A tryptophan near the amino terminus of the target marked one end of a largely helical site, which ran past hydrophobic and acidic side chains to a pair of arginines. The target was a MarR family winged helix-turn-helix transcriptional regulator from Nocardioides, and the binder was a 65-residue minibinder with two helices. All structures and binding effects described here were computed, and none was measured.

Target sequence: MNAEPDLVGRVIAQWEGLRPETDVSPIGIIGRIHSIADWLTEQRVALYARYGLGAGEFDVLVALLRSGAPYEMSPTAIADWTLVSSGAVTKRVDRCVEQGWVTRRSGPGDGRSRVVTLTPAGKELIDMVWAASLSRVHELVGGLAVEERDQLAALLDKWGRSLDI

Starting binder sequence: SRREANLREFEEIFELFLSQYEEKEARIRRQFGDGENAERALAANGRWAAFMLSILAPMYAEIMR

Structure prediction before any mutation:
């Protein structure tokens, strides 16, 4: 691969010329993390779009799947798991109901308790999307040898622990 | 002059940054239109751009010093 320096590489090279005594090599790590994360986000939403799925709808379906059988949650629990407002959850669930991916029922009595349940069609969809997502991440790291993937994962784990995240 | 050469190189780098930012935004809007998919992808592009600007602005200031 005969490549000119990427954008981050050019920025580093110019900084090194301007301030040769200053170590700017950490920008090479941080800049490329930003570039890769941006690219990976774009790839993930492209995958959802292939299935007619919005990112908000995906988040609802995954929350229900991860709750385990019988794949039921209150809208409040969904909001907690997806870290969005209750109004956003209502709209996302409405869209999932319209598509036949979830059902919503009121509890007896006052109608304030709500239960959102994954339908068989919703379960089938999210299982397919999850399998496609896993296949895609294997492809996305395919530019690294297996040993390099293991080393990078270990370094990112170490670094994340140092940042208390 | 040295400053002029540095400024020309900076301008090329900044134009490359802008080109990448604008191309990504246009691609996102073509592929996803409006909605939560577009919003999520545009937010990621914005975070990348904010980081790049955080290092490009001081570089410009250093050249002009």
């Amino acid at each position: 691969m005969n490549a000119e320096p990427d954008l981050v590489g050019r920025v580093i090279a110019q900084w090194e010329g301007l301030r040769p005594e200053t170590d700017v090599s950490p920008i090479g790590i941080i800049g490329r993390i930003h570039s890769i994360a941006d690219w990976l986000t774009e790839q993930r939403v492209a995958l959802y779009a292939r299935y007619g799925l919005g990112a908000g709808e995906f988040d609802v379906l995954v929350a229900l799947l991860r709750s385990g059988a019988p794949y039921e949650m209150s809208p409040t629990a969904i909001a907690d798991w997806t870290l969005v407002s209750s109004g956003a959850v209502t709209k996302r669930v409405d869209r999932c109901v319209e598509q036949g991916w979830v059902t919503r029922r009121s509890g007896p009595g006052d109608g304030r308790s709500r239960v959102v349940t994954l339908t068989p069609a919703g379960k089938e969809l999210i299982d397919m999307v999850w399998a496609a997502s896993l296949s895609r991440v294997h492809e996305l790291v395919g530019g690294l040898a297996v040993e390099e993937r293991d080393q990078l994962a270990a370094l990112l784990d170490k670094w994340g622990r140092s940042l208390d995240i | 002059s040295r400053r002029e050469a540095n400024l020309r190189e900076f301008e090329e780098i900044f134009e490359l940054f802008l080109s990448q930012y604008e191309e990504k935004e246009a691609r996102i809007r073509r592929q996803f239109g409006d909605g939560e998919n577009a919003e999520r992808a545009l937010a990621a592009n914005g975070r990348w751009a904010a980081f790049m600007l955080s290092i490009l602005a001081p570089m410009y200031a250093e050249i002009m010093r």

Each design was made from, and compared with, the best one so far, called the reference. Substitutions always refer to the binder.

With E36R/I55A, predicted affinity was lower than for the starting binder. Both positions lay in helix 2. E36 had formed salt bridges with target R92 and R95 and a hydrogen bond to the backbone of target G56, whereas arginine placed a positive charge beside R95. I55 had packed against target V11 and I27, and alanine lost this packing, although its backbone gained a hydrogen bond to target W15. Binder N37 also lost contact with target G54 and A55. Charge repulsion and reduced hydrophobic contact could each have contributed.

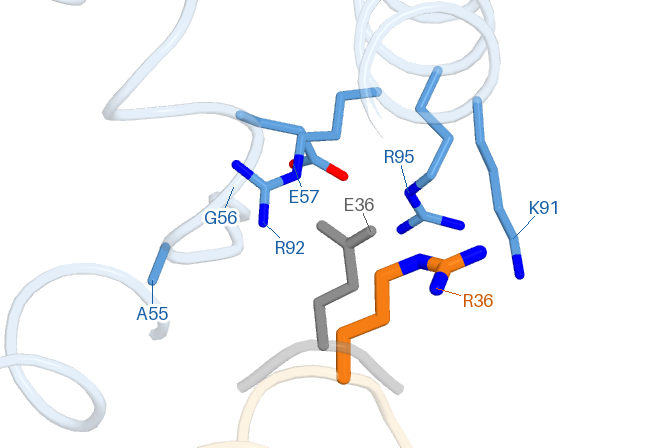
E36R is shown near target G56, R92 and R95, with the old side chain in gray, the new one in orange and target residues in blue. In every panel, a dashed line is a polar contact in that particular model; the discussion ignores those that don't recur across predictions.

F17G/N37M was a far poorer predicted binder. F17, in helix 1, had rested against target L7, while N37, in helix 2, had touched target V45 and G54 and hydrogen-bonded to the backbone of L53 and A55. The variant could not be placed reliably on the target, so its new contacts were unknown. Glycine removes the aromatic ring and tends to destabilize helices, and methionine cannot reproduce an amide's hydrogen bonds, so either change may have been responsible.

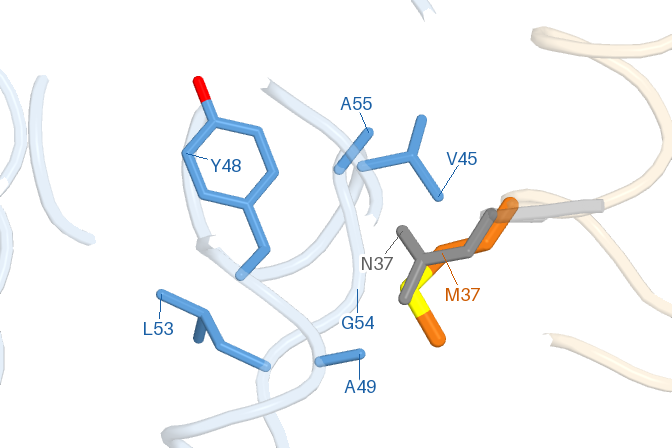
N37M is shown with target V45, L53, G54 and A55.

Q20R/F32S, in helix 1, left predicted affinity about the same. Arginine did not keep the contact that Q20 had made with target L7. F32 had covered target V45, A46 and A49, whereas serine only grazed V45. These contacts appeared dispensable in this combination, but their removal brought no gain, and the starting binder remained the reference.

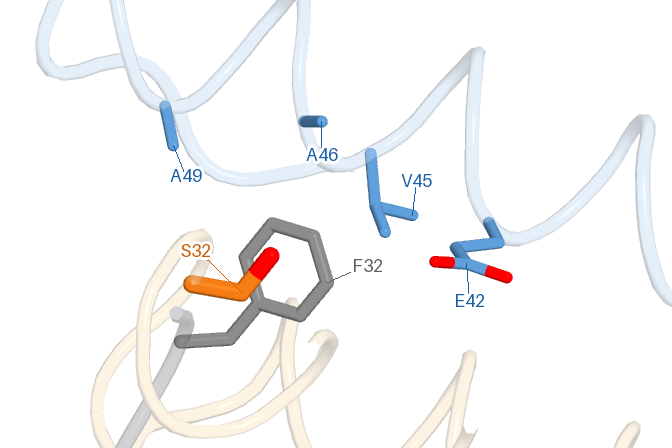
F32S is shown with target E42, V45, A46 and A49.

The modelled interaction became much weaker with F10S, also in helix 1. F10 had contacted target Q14 through a backbone hydrogen bond, which serine could in principle retain, yet no dependable binding arrangement emerged. The contacts did not explain the loss; the ring may have helped hold the binder's own helices together.

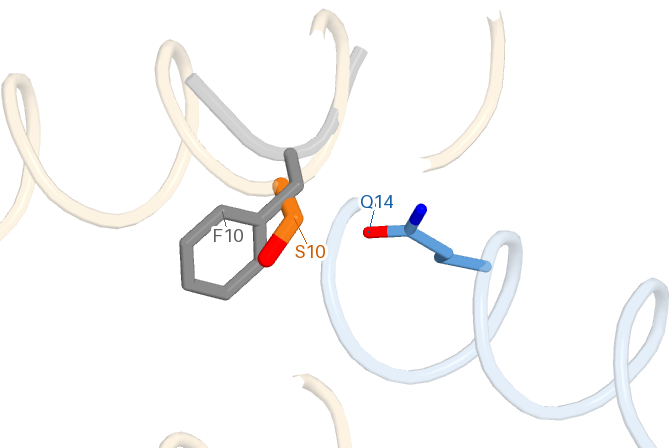
F10S is shown beside target Q14.

N6D/P58A was expected to bind about as well as the reference. In helix 1, aspartate preserved the backbone hydrogen bond to target Q14 and the packing against target L18. In helix 2, alanine lay against target W15 as proline had. The unchanged contacts were consistent with the outcome, and neither substitution was kept.

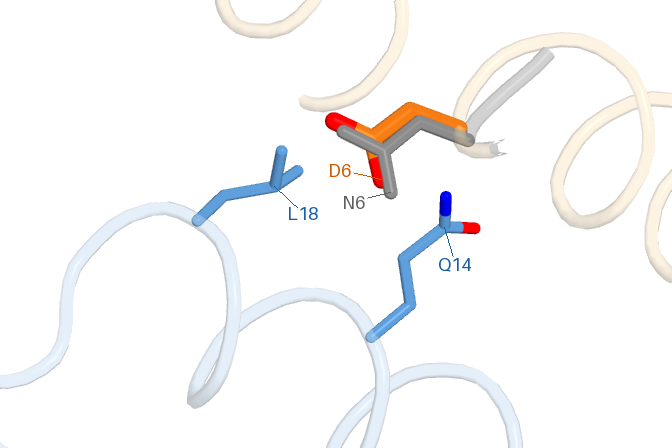
N6D is shown with target Q14 and L18.

E12D made little difference to predicted affinity and was not retained. E12, in helix 1, had formed a salt bridge with target R10, which the shorter aspartate scarcely reached. Binder I13 meanwhile gained contact with target V11. The salt bridge may have contributed little, as is common for ion pairs exposed to water, or small adjustments may have offset its loss.

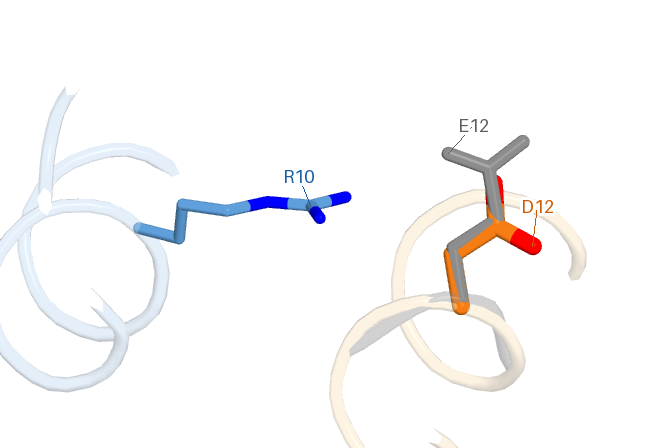
E12D is shown beside target R10.

F51Y/I55L gave a better predicted binder and became the reference. Both helix 2 positions kept their partners, with tyrosine against target I30, G31 and H34 and leucine against target V11 and I27. The leucine backbone also gained a hydrogen bond to target W15. That bond had appeared with I55A in a poorer design, so it was no guarantee of improvement. A better fit of large side chains to this mostly nonpolar surface was plausible, although neither substitution could be credited alone.

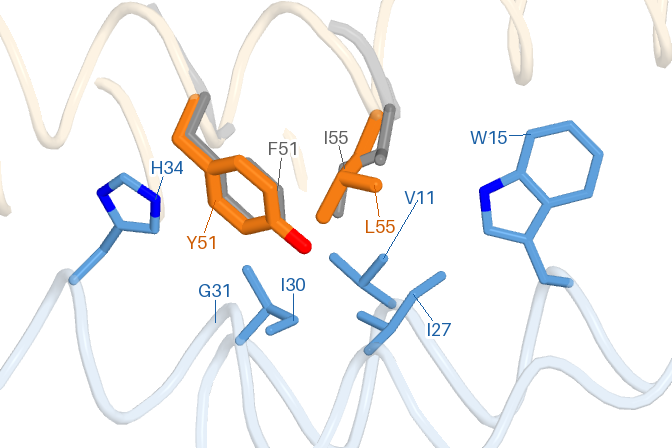
F51Y/I55L is shown with target V11, W15, I27, I30, G31 and H34.

When N6D was made alone on the new reference, the modelled interaction was essentially unchanged. Aspartate again kept the backbone hydrogen bond to target Q14 and the contact with target L18, neither of which required the side-chain amide. Asparagine stayed in the reference.

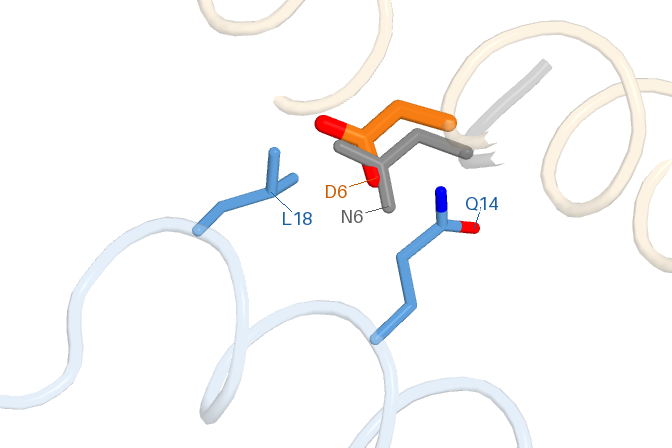
N6D is shown next to target Q14 and L18.

Predicted affinity was higher with Q31R, which was carried forward. The glutamine, in helix 1, had made only glancing contact with target E42 and A46. Arginine formed a salt bridge with E42, and neighbouring binder F32 gained packing against the same residue. The longer, positive side chain probably suited this acidic part of the target, already engaged by binder K24 and R27.

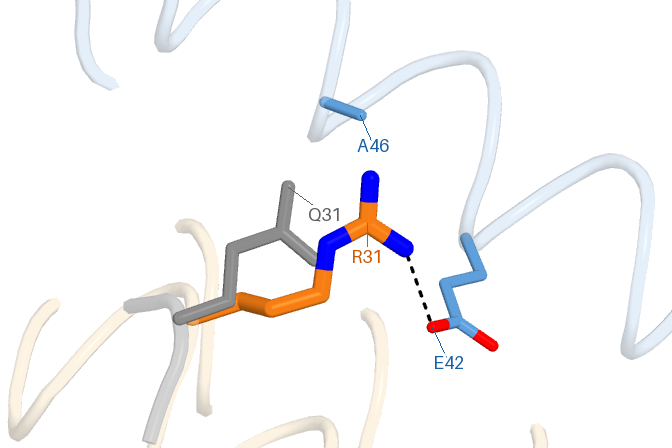
Q31R is shown with target E42 and A46.

The I63P design was expected to be a much weaker binder. I63 had packed against target L18 from the end of helix 2, and no trustworthy placement was obtained for the variant. Proline lacks the amide hydrogen needed to continue a helix, so it may have distorted this end of the binder, including neighbouring E62, which had contacted target W15, L18 and R19.

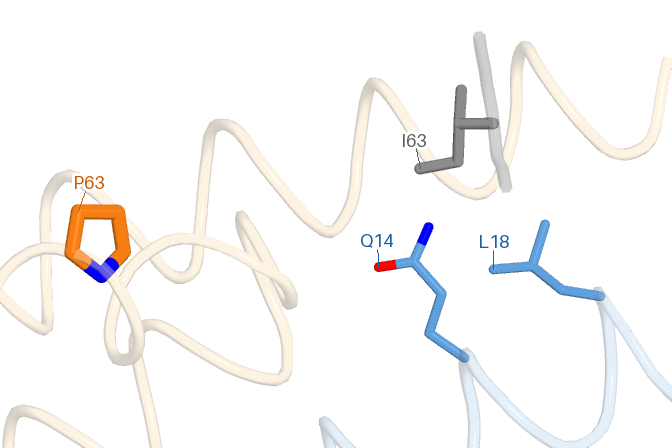
I63P is shown near target Q14 and L18, with the variant superimposed on the earlier design's pose.

N37L/R40W, in helix 2, weakened the modelled interaction. Leucine packed against target Y48, A49 and G54 but gave up the hydrogen bonds to the backbone of target L53 and A55. Tryptophan spread across target T41, R44, V45, Y48 and A55, while the salt bridge from R40 to target D59 disappeared. Binder E36 also lost its hydrogen bond to target G56 and its packing against target R92. The added hydrophobic contact apparently did not compensate for these polar interactions.

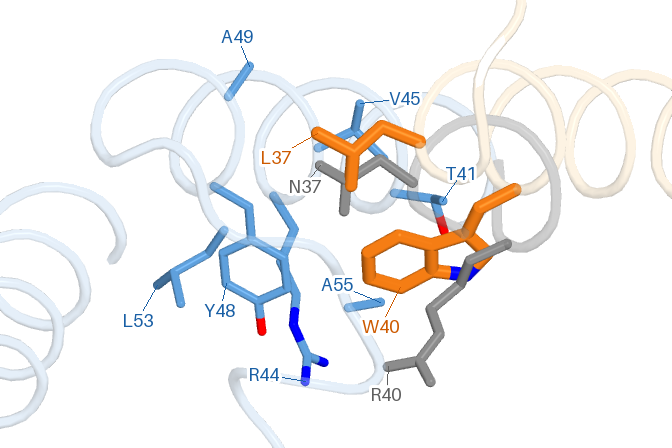
N37L/R40W is shown with target T41, R44, V45, Y48, A49, L53 and A55.

K24N lowered predicted affinity. The lysine had reached from helix 1 to form a salt bridge with target D38, whereas the shorter, neutral asparagine hardly touched it. Because this substitution was made alone, it supported the value of a long, positive side chain here, and K24 was retained.

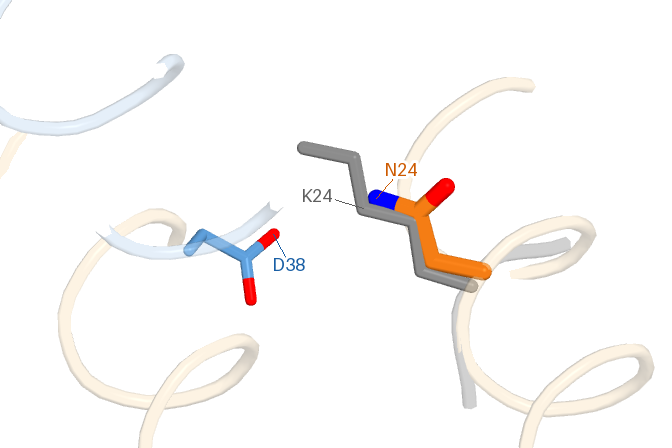
K24N is shown beside target D38.

With N45H the modelled interaction became stronger, and this design became the reference. N45, in helix 2, had hydrogen-bonded to target D38 through its backbone. Histidine both hydrogen-bonded to D38 and packed against it, while binder K24 gained packing against D38 and a salt bridge with target E42. The improvement probably reflected fuller engagement of these acidic residues from both helices.

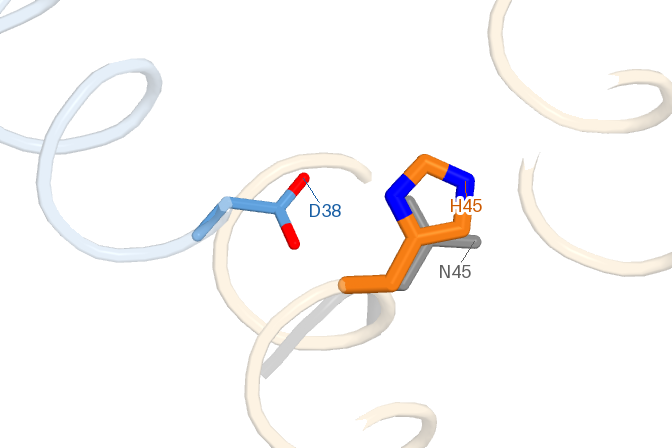
N45H is shown beside target D38.

R40E/A44S, in helix 2, was neither a better nor a poorer predicted binder and was not adopted. R40 had paired with target D59 but also lay near the like charge of target R92. Glutamate paired with target R44 instead and still touched target V45. Serine kept the contact of A44 with target T41 and added a hydrogen bond to target D38, while binder K24 exchanged its packing against D38 for a hydrogen bond to that residue's backbone. Position 40 may have tolerated charge reversal because partners of both signs were within reach.

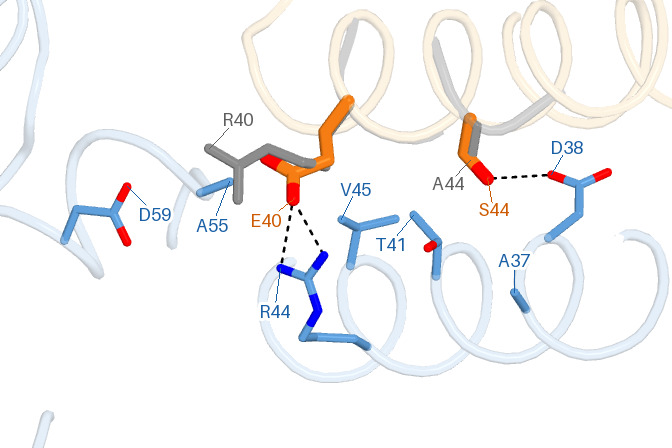
R40E/A44S is shown with target D38, T41, R44, V45, A55 and D59.

N6D, now made on the reference containing R31 and H45, again left predicted affinity about level and was not kept. Its contacts with target Q14 and L18 persisted, suggesting that this position was indifferent to the choice of amide or carboxylate.

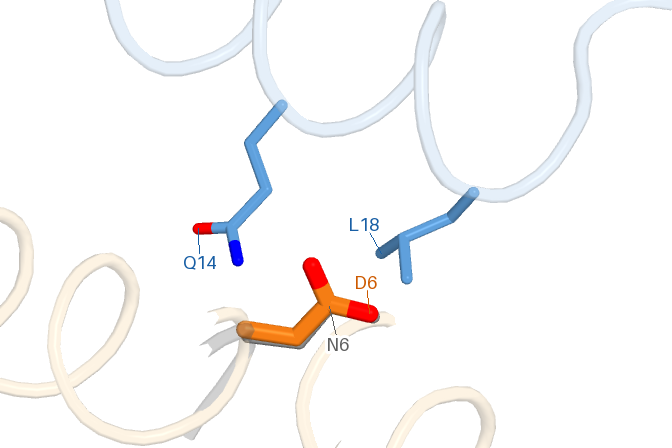
N6D is shown alongside target Q14 and L18.

R47T produced no appreciable change in the modelled interaction, and the reference stood. Arginine and threonine at this helix 2 position both only brushed target H34, so the differences in length and charge probably had little to act on.

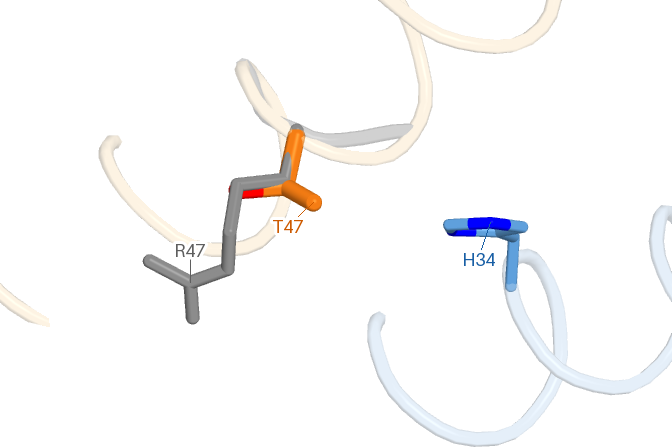
R47T is shown beside target H34.

The best design overall carried Q31R/N45H/F51Y/I55L. Its interface was modelled with confidence, and it was expected to be a far stronger binder than the starting design.

Final binder sequence: SRREANLREFEEIFELFLSQYEEKEARIRRRFGDGENAERALAAHGRWAAYMLSLLAPMYAEIMR

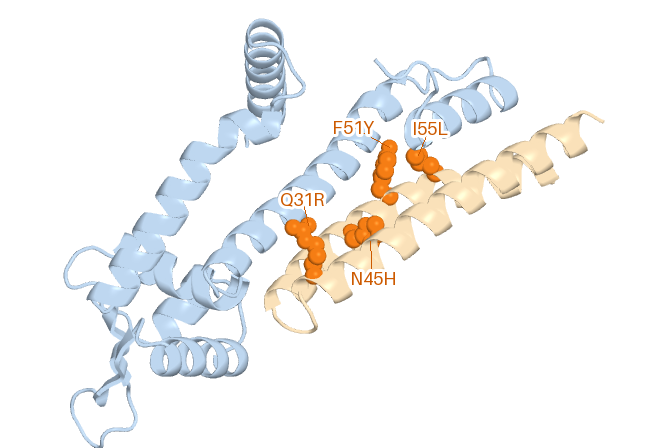
The whole final complex is shown with the target in pale blue, the binder in pale orange and the side chains that differ from the start as orange spheres.

Taken together, the predictions favored a binder that met target D38 and E42 with long, positive side chains at positions 24 and 31 and a histidine at 45, each supported by a single substitution. Against target V11, I27, I30 and H34, they favored an aromatic residue at 51 and a sizeable aliphatic one at 55, with tyrosine and leucine the best pair tried. Paired substitutions also pointed, less directly, to an acidic residue at 36 facing target R92 and R95, and to a hydrogen-bonding amide at 37 facing the target backbone at L53 and A55. Binder R27, W48 and E62 also lined the interface but were never varied.

The predictions tolerated the changes tried at binder positions 6, 12, 20, 32, 44, 47 and 58, and glutamate at 40 alongside serine at 44. They disfavored shortening and neutralizing K24, as well as designs that reversed the charge at 36 or made 37 hydrophobic. The largest predicted losses came in designs with serine at 10, glycine at 17 or proline at 63, which argued for keeping bulky, helix-compatible hydrophobic residues at those positions, even where their contact with the target looked modest.